# Fitting a nanobody to the helices of an Asp23/Gls24 protein

How can a binder grip a helical surface where alanine and glycine offer little to hold, and hydrophobic side chains lie among charged ones? That is the problem posed by this site on an Asp23/Gls24 family envelope stress response protein from a Dermatophilaceae bacterium.

Target sequence: MTRELPSAETVDVIRAAVLGVPGVAGLHAGAYGEAATHFPGRSVPGVQVRPEGASVHLVLAWGAPAEATASEVRAVVSRITDRPVDVVIEDVAGPAGPMMGEDSGP

Starting nanobody (VHH, 118 residues): QVQLQESGGGLVQPGGSLRLSCAASGSIFEIFMMGWYRQVPGKERELVATINDGGTTVFADSARGRFTISRGNAKNTVYLQMNNLKPEDTAVYYCWSLPNSSSGRLTWGQGTQVTVSS

Modelled complex:
């Protein structure tokens, strides 16, 4: 019997996979926080999983190749979900960048 | 098809430590990610920790600072070191893996019980 992760775990696994891709400096919730998944007591910026598709909104690392990074993110997320995957680069980190590869804690 | 075998669970007093192990077999692909999640009775499942093939780790807030995750040299084994255990850490801990292939699927094991009780 094949087990599937619940939706919440799927979002968490996608986040972890994306943060491991070279060239990704972080995830981005969109200008108004619209690109995030909200759970009781926490949120996951930049990852949404809907019946019609999954989306990832990311911050590109300084100097990283945009198209190659987005392509690898799409490929990685496609291993986790059968849904179509959309990748959006929302911003580019500066040379000193924000906290790399992880959301701030509570 | 990948088979996962967890081990290392058991009964431990508060403040104690346990090390969980998980070995993946049957995969013809390199494993991209491995990790642990847990089911606390009466609560939602929680992703505890992940590690990818490059060594990048991600932890749940409840585990950060107390747990560490590592992979064995062959990258088909994952370990979860659990320190300063508390009664609320009592759960069944499941290993999971994701192969580095578009034809591979996310799989998970049968679980190992961790009980923290005075």
């Amino acid at each position: 019997m094949t087990r599937e992760l619940p939706s919440a775990e799927t979002v968490d696994v996608i986040r972890a996979a994306v943060l491991g891709v070279p060239g990704v400096a972080g995830l981005h919730a969109g200008a108004y926080g619209e690109a995030a998944t909200h759970f009781p007591g926490r949120s996951v910026p930049g990852v949404q999983v809907r019946p019609e598709g999954a989306s990832v909104h990311l911050v590109l690392a300084w100097g990283a190749p945009a198209e190659a990074t987005a392509s690898e993110v799409r490929a990685v997320v496609s291993r986790i979900t059968d849904r179509p995957v959309d990748v959006v680069i929302e911003d580019v980190a500066g040379p000193a960048g924000p906290m790399m590869g992880e959301d701030s804690g509570p | 098809q990948v088979q996962l075998q967890e081990s290392g669970g058991g009964l431990v007093q508060p403040g104690g430590s346990l090390r969980l192990s998980c070995a993946a077999s049957g995969s013809i692909f390199e494993i991209f990610m491995m990790g642990w999640y847990r089911q606390v009775p009466g609560k939602e499942r929680e992703l505890v920790a992940t590690i990818n093939d490059g060594g990048t780790t991600v932890f749940a807030d409840s585990a950060r600072g107390r747990f560490t995750i590592s992979r064995g040299n062959a990258k088909n084994t994952v370990y979860l070191q659990m320190n300063n255990l508390k009664p609320e850490d009592t759960a069944v801990y499941y290993c999971w893996s994701l192969p580095n292939s578009s034809s591979g699927r996310l799989t998970w094991g049968q679980g190992t019980q961790v009980t923290v009780s005075s």

All structures and effects on binding here are computed estimates, not measurements. Numbering runs sequentially along each chain rather than following an antibody scheme. Every replacement is made in the binder, and each variant is built from and compared with the incumbent, the best design so far.

## Around the target's alanines and hydrophobic patch

Problem: Is binding predicted to survive Val58→Gln intact?

Solution: Yes, and it is predicted to improve greatly. In CDR2, valine rests against target Ala16. Glutamine keeps that contact and adds a hydrogen bond to the alanine's backbone, a plausible way to grip a residue with so little side chain. Elsewhere, binder Phe32 gains contact with target Val21, binder Trp108 reaches target Val13, and binder Asn52 hydrogen-bonds to the backbone of target Gly20. Gln58 is carried forward.

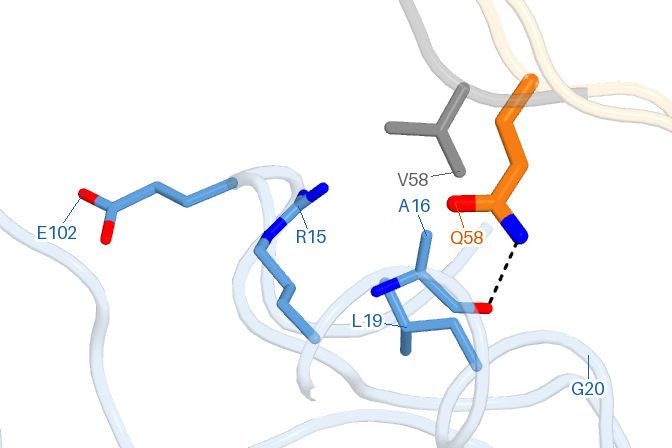
Val58→Gln beside target Arg15, Ala16, Leu19 and Gly20, with the old side chain gray, the new one orange and target residues blue. Only one of the repeated predictions is pictured each time, with dashes for its possible hydrogen bonds; the text goes by what most predictions agree on, which may be fewer bonds.

Problem: What is your best estimate: does Leu98→Ile strengthen, weaken or preserve binding?

Solution: It strengthens binding, by this estimate. Leucine in CDR3 touches target Arg79 and Ile80, and isoleucine adds target Val13. Branching closer to the backbone seems to suit this hydrophobic patch. Binder Tyr37 also comes to lie against target Asp12. Ile98 is kept.

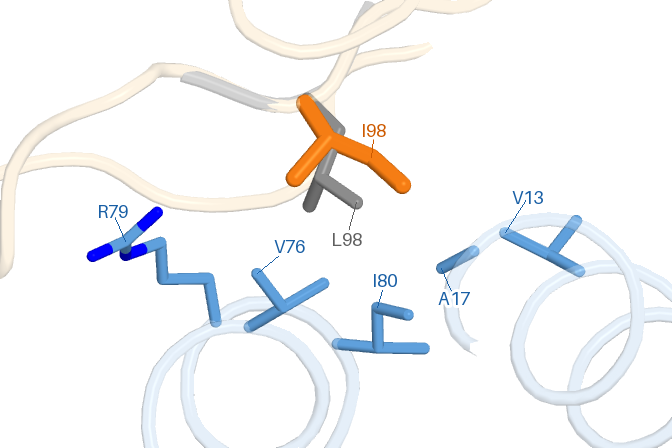
Leu98→Ile among target Val13, Ala17, Val76, Arg79 and Ile80.

Problem: Up, down or flat: how does Phe32→Leu + Leu106→Glu affect predicted binding?

Solution: Down, sharply. In the incumbent, CDR1's Phe32 covers target Ala17, Gly20 and Val76, while CDR3's Leu106 lies against target Val13 and Ile80 and shares a backbone hydrogen bond with target Arg79. The variant docks differently, with Leu32 grazing target Val88 and Ile89, and Glu106 meeting target Ala66. Either losing the ring or bringing charge to a hydrophobic patch could be responsible.

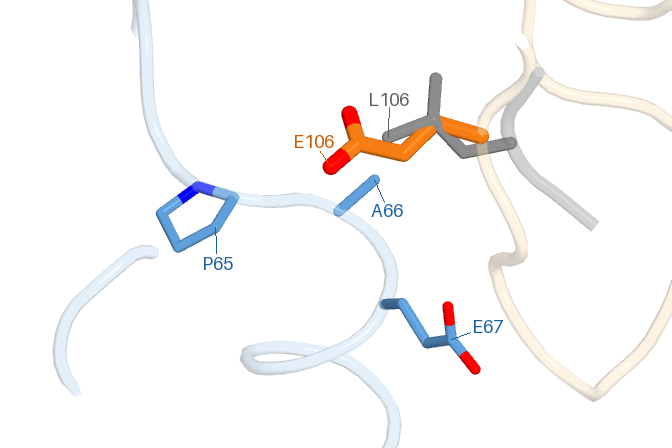
Leu106→Glu near target Pro65, Ala66 and Glu67, with the old binder laid onto the new pose.

Problem: Categorise Met33→Ile + Asn52→Ser: is it expected to be affinity-enhancing, affinity-reducing or affinity-neutral?

Solution: Affinity-reducing, as modelled. Met33 in CDR1 spans target Ala16 and Ala17, whereas isoleucine reaches only Ala16. In CDR2, serine loses asparagine's hydrogen bond to target Gly20, and binder Tyr37 also leaves target Asp12. This variant alone cannot apportion the loss.

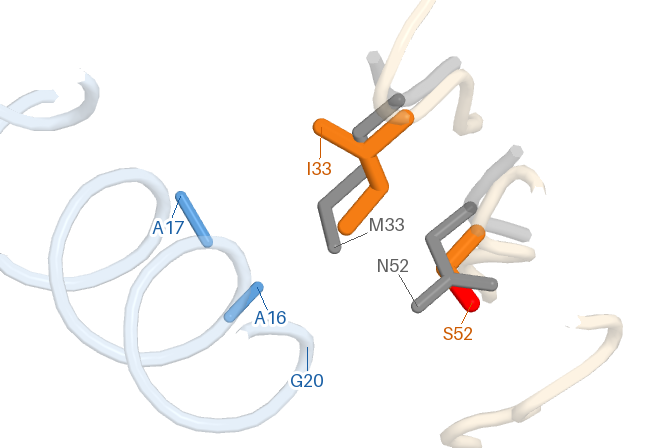
Met33→Ile + Asn52→Ser beside target Ala16, Ala17 and Gly20.

Problem: Is Met33→Val likely to strengthen binding?

Solution: No, it is predicted to weaken it greatly. Methionine's contacts with target Ala16 and Ala17 shrink to a faint touch on Ala17. Alanines project so little that the binder probably has to supply the reach, which short, branched valine lacks.

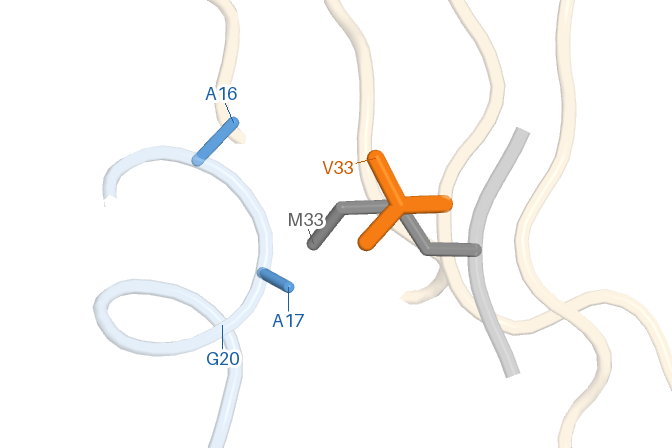
Met33→Val beside target Ala16, Ala17 and Gly20.

Problem: Is binding predicted to survive Phe32→Arg + Leu106→Trp intact?

Solution: No, predicted binding weakens greatly. The incumbent's Phe32 and Leu106 both cover nonpolar target surface, but the variant cannot be placed reliably, so its contacts are unknown. Arginine may be costly to bury near target Val76, and tryptophan may crowd target Val13 and Ile80. Neither effect is isolated.

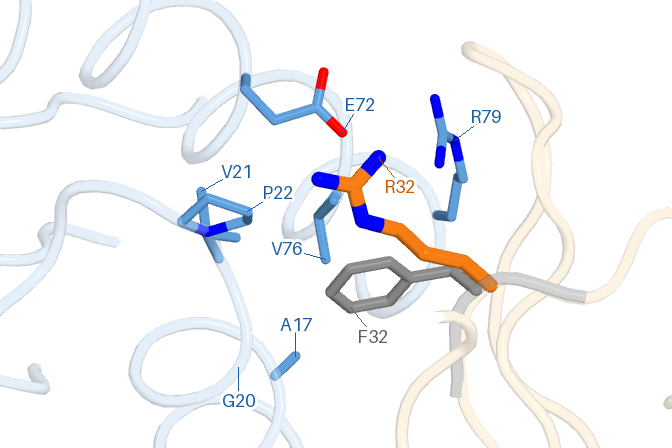
Phe32→Arg near target Ala17, Gly20, Val21 and Val76, with the variant laid onto the earlier design's pose.

## CDR3 and the charged edge around target Arg79

Problem: By your best estimate, does Asn100→Arg + Arg105→Leu strengthen, weaken or preserve binding?

Solution: It strengthens binding, by this estimate. Asn100 only skims target Glu72 and Arg79, whereas the longer, positive arginine forms a salt bridge with Glu72. Leu105 gives up the old salt bridge to target Asp82 but lies against both that residue and target Arg79.

The loop's backbone hydrogen bonds to Arg79 also move from binder Pro99 and Ser101 to Ser102 and Gly104, and Pro99 now rests against that arginine. The gain belongs to the pair of replacements, and both enter the incumbent.

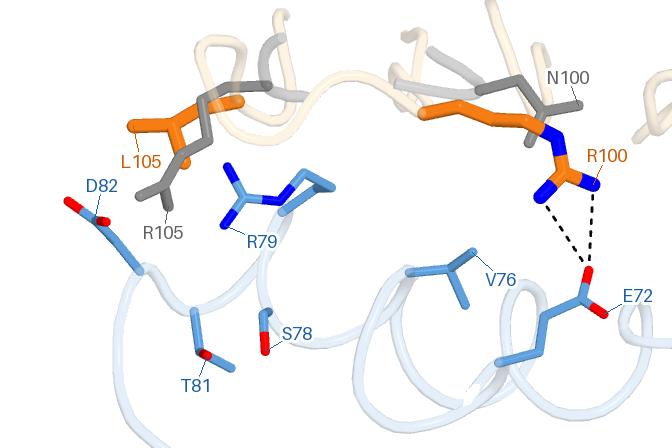
Asn100→Arg + Arg105→Leu around target Glu72, Arg79 and Asp82.

Problem: Up, down or flat: how does Phe32→Leu + Leu105→Phe affect predicted binding?

Solution: Down, by a wide margin. Phe32 touches target Ala17, Gly20, Val21 and Val76, and leucine retains only Val76. Phe105 keeps leucine's partners, target Arg79 and Asp82, yet the binder loses its Arg100 salt bridge and its Ser102 and Gly104 hydrogen bonds. Reduced coverage at position 32 is a plausible cause, although the new ring at 105 could also disturb the loop.

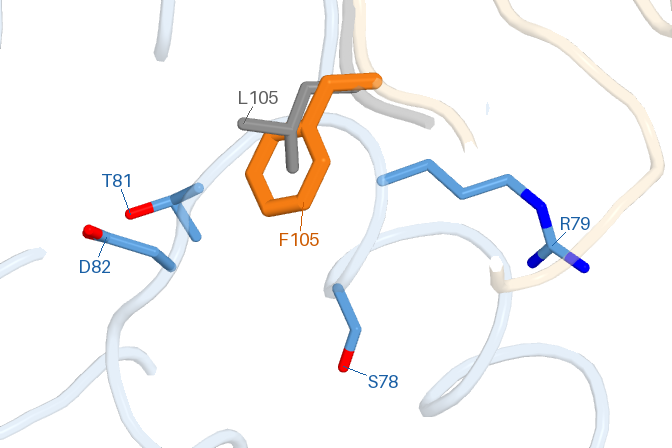
Leu105→Phe beside target Ser78, Arg79, Thr81 and Asp82.

Problem: Categorise the predicted effect of Ser103→Ile: affinity-enhancing, affinity-reducing or affinity-neutral?

Solution: Affinity-neutral, as computed. Both side chains merely brush target Arg79, so the added hydrophobic bulk apparently finds little to cover. The incumbent keeps serine.

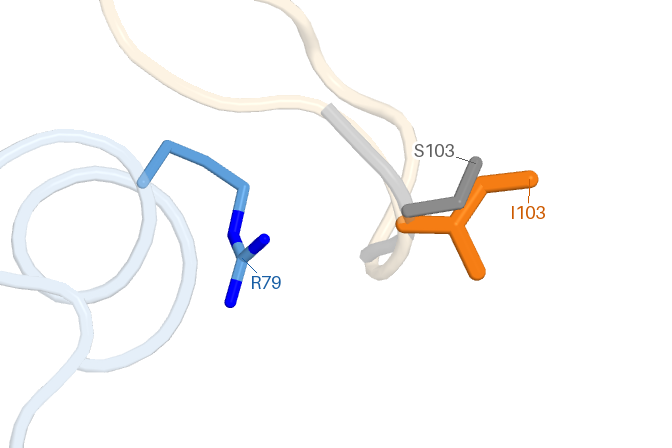
Ser103→Ile near target Arg79.

Problem: Is Ser102→Pro likely to strengthen binding?

Solution: No, it is predicted to be about neutral. This position hydrogen-bonds to target Arg79 through its backbone, and proline preserves that bond, which suggests the serine hydroxyl is dispensable. The replacement is not adopted.

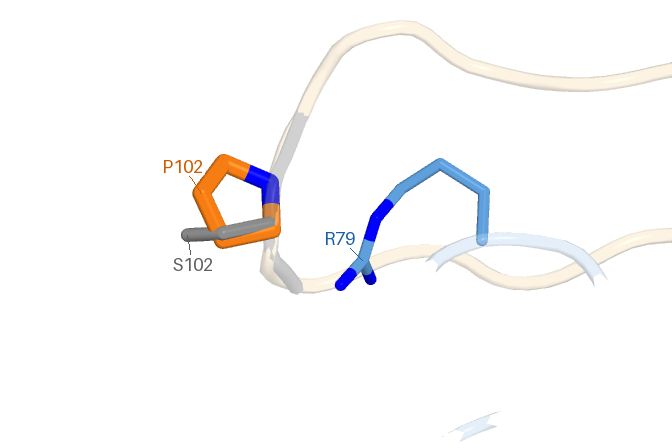
Ser102→Pro near target Arg79.

Problem: Is binding predicted to survive Pro99→Tyr intact?

Solution: No, modelled binding is far weaker. Proline sits against target Arg79, while the tyrosine variant has no dependable docking arrangement. Proline's restricted backbone may hold CDR3 in shape, or tyrosine may simply be too large here.

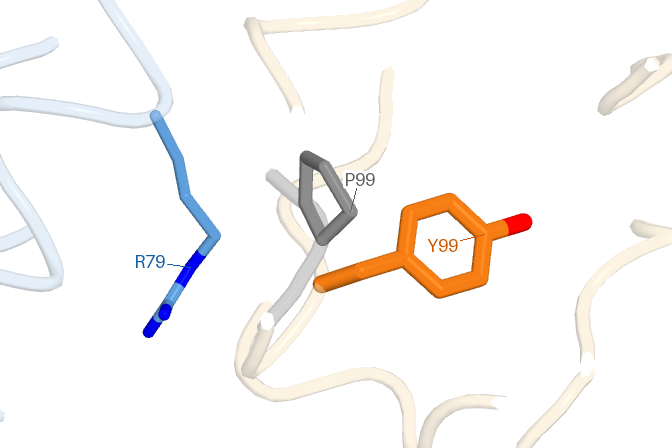
Pro99→Tyr near target Arg79.

Problem: Would you estimate that Gly104→Ser strengthens, weakens or preserves binding?

Solution: It preserves binding, by this estimate. The backbone hydrogen bond to target Arg79 persists, so the loop seems not to need glycine's special flexibility. With no clear gain, Gly104 stays.

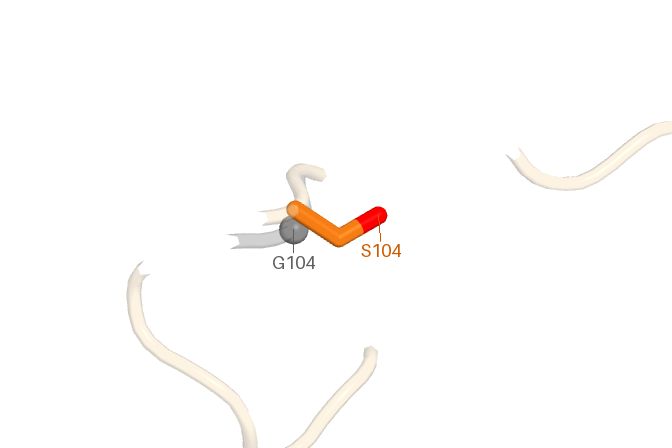
Gly104→Ser, with no target residue close enough to be drawn.

Problem: Up, down or flat: how does Ser101→Tyr affect predicted binding?

Solution: Down. Serine and tyrosine each make only marginal contact with target Arg79, so the contacts do not explain the decline.

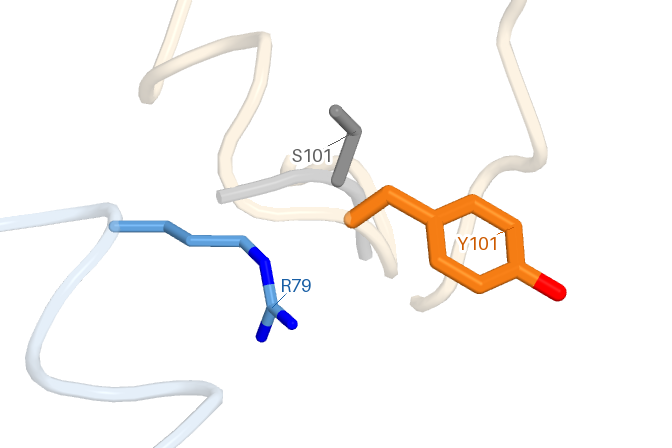
Ser101→Tyr near target Arg79.

## Packing and backbone bonds along the helices

Problem: Categorise the predicted effect of Phe32→Ile + Gln58→Trp: affinity-enhancing, affinity-reducing or affinity-neutral?

Solution: Strongly affinity-reducing, as modelled. The incumbent has Phe32 spread over target Ala17, Gly20, Val21 and Val76, and Gln58 bonded to the backbone of target Ala16. No trustworthy placement emerges for the variant. Losing the flat ring, exchanging a slender amide for a bulky indole, or both could account for this.

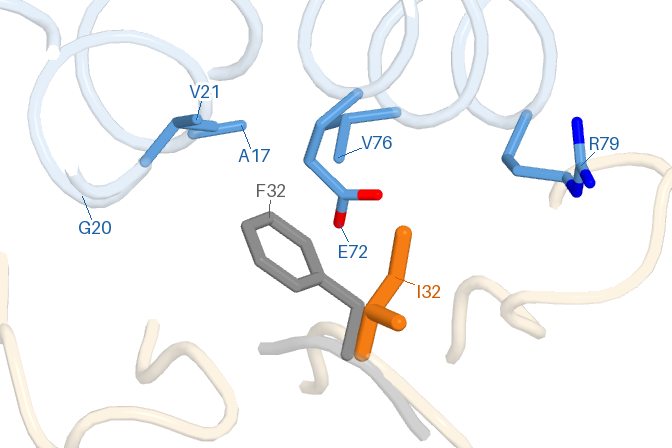
Phe32→Ile among target Ala17, Gly20, Val21 and Val76.

Problem: Is Leu106→Pro likely to strengthen binding?

Solution: No, it is expected to weaken it severely. Leucine covers target Val13 and Ile80 while its backbone hydrogen-bonds to that of target Arg79. How the proline variant would sit is uncertain. Proline has less reach, lacks an amide hydrogen and constrains the chain, so it could upset both interactions.

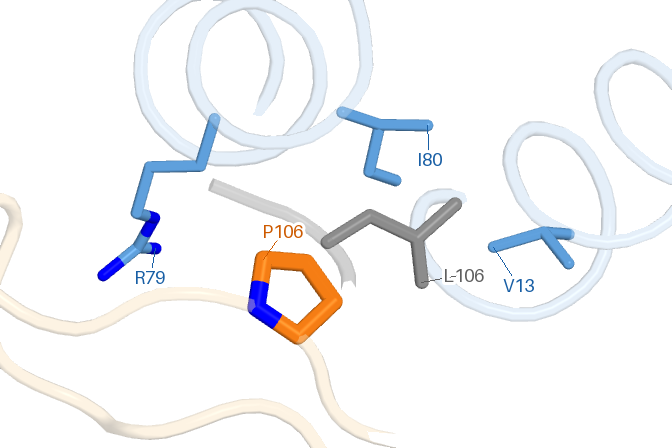
Leu106→Pro beside target Val13, Arg79 and Ile80.

Problem: Is binding predicted to survive Asn52→Ser intact?

Solution: Yes, essentially intact in the prediction. Serine loses the hydrogen bond to the backbone of target Gly20 and scarcely reaches that residue, so the bond appears to contribute little. This points to Met33→Ile as the likelier cause of the earlier paired loss, although the incumbent has changed since then. Asn52 stays.

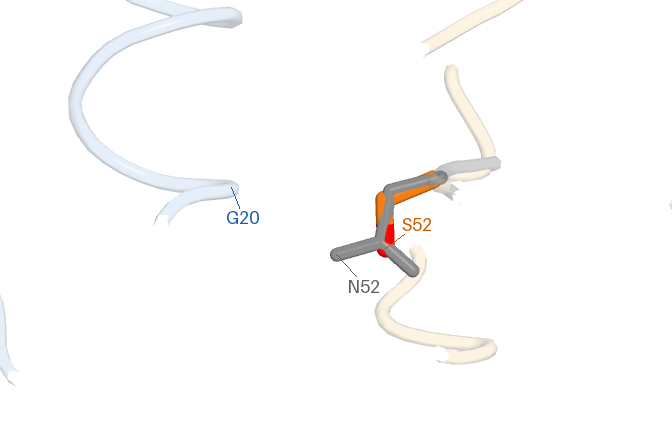
Asn52→Ser near target Gly20.

## What this target wants from a binder

The best design overall carries Val58→Gln + Leu98→Ile + Asn100→Arg + Arg105→Leu. It is predicted to bind far better than the starting nanobody, and its interface is modelled with confidence.

Final sequence: QVQLQESGGGLVQPGGSLRLSCAASGSIFEIFMMGWYRQVPGKERELVATINDGGTTQFADSARGRFTISRGNAKNTVYLQMNNLKPEDTAVYYCWSIPRSSSGLLTWGQGTQVTVSS

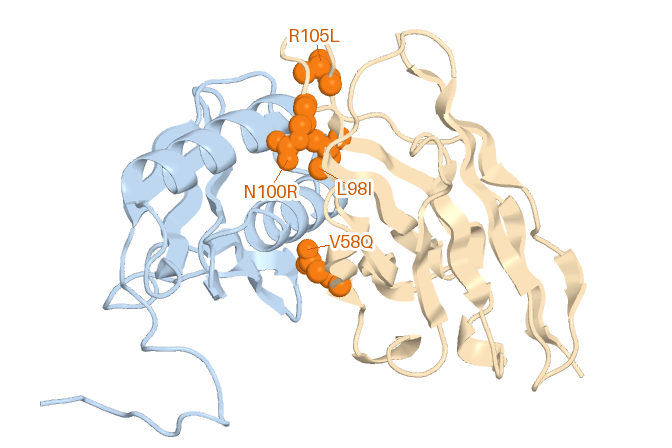
The final complex, with the target pale blue, the binder pale orange and side chains that differ from the start as orange spheres.

The predictions favor a closely fitted hydrophobic centre. Binder position 33 does best with methionine's reach across target Ala16 and Ala17, and binder Ile98 and Leu106 supply aliphatic cover for target Val13 and Ile80. An aromatic ring at binder position 32 appears to suit the surface around target Gly20 and Val76, though Phe32 is never replaced alone.

Around that centre, they favor binder Gln58 bonding to the backbone of target Ala16, and the binder pair Arg100 and Leu105, facing target Glu72 and Asp82 respectively. Binder Pro99 is worth keeping in a loop whose backbone engages target Arg79. The binder's framework adds a hydrogen bond from Tyr37 to target Asp12 and a salt bridge from Arg45 to target Glu9, neither tested by replacement.

Binder positions 52, 102, 103 and 104 each tolerate the one alternative tried, without gain. The predictions argue against short branched residues at 33, tyrosine at 99 or 101, and proline at 106. More tentatively, because the evidence comes from paired replacements, they discourage giving up Phe32, placing large aromatic rings at 58 or 105, and adding negative charge or bulk at 106.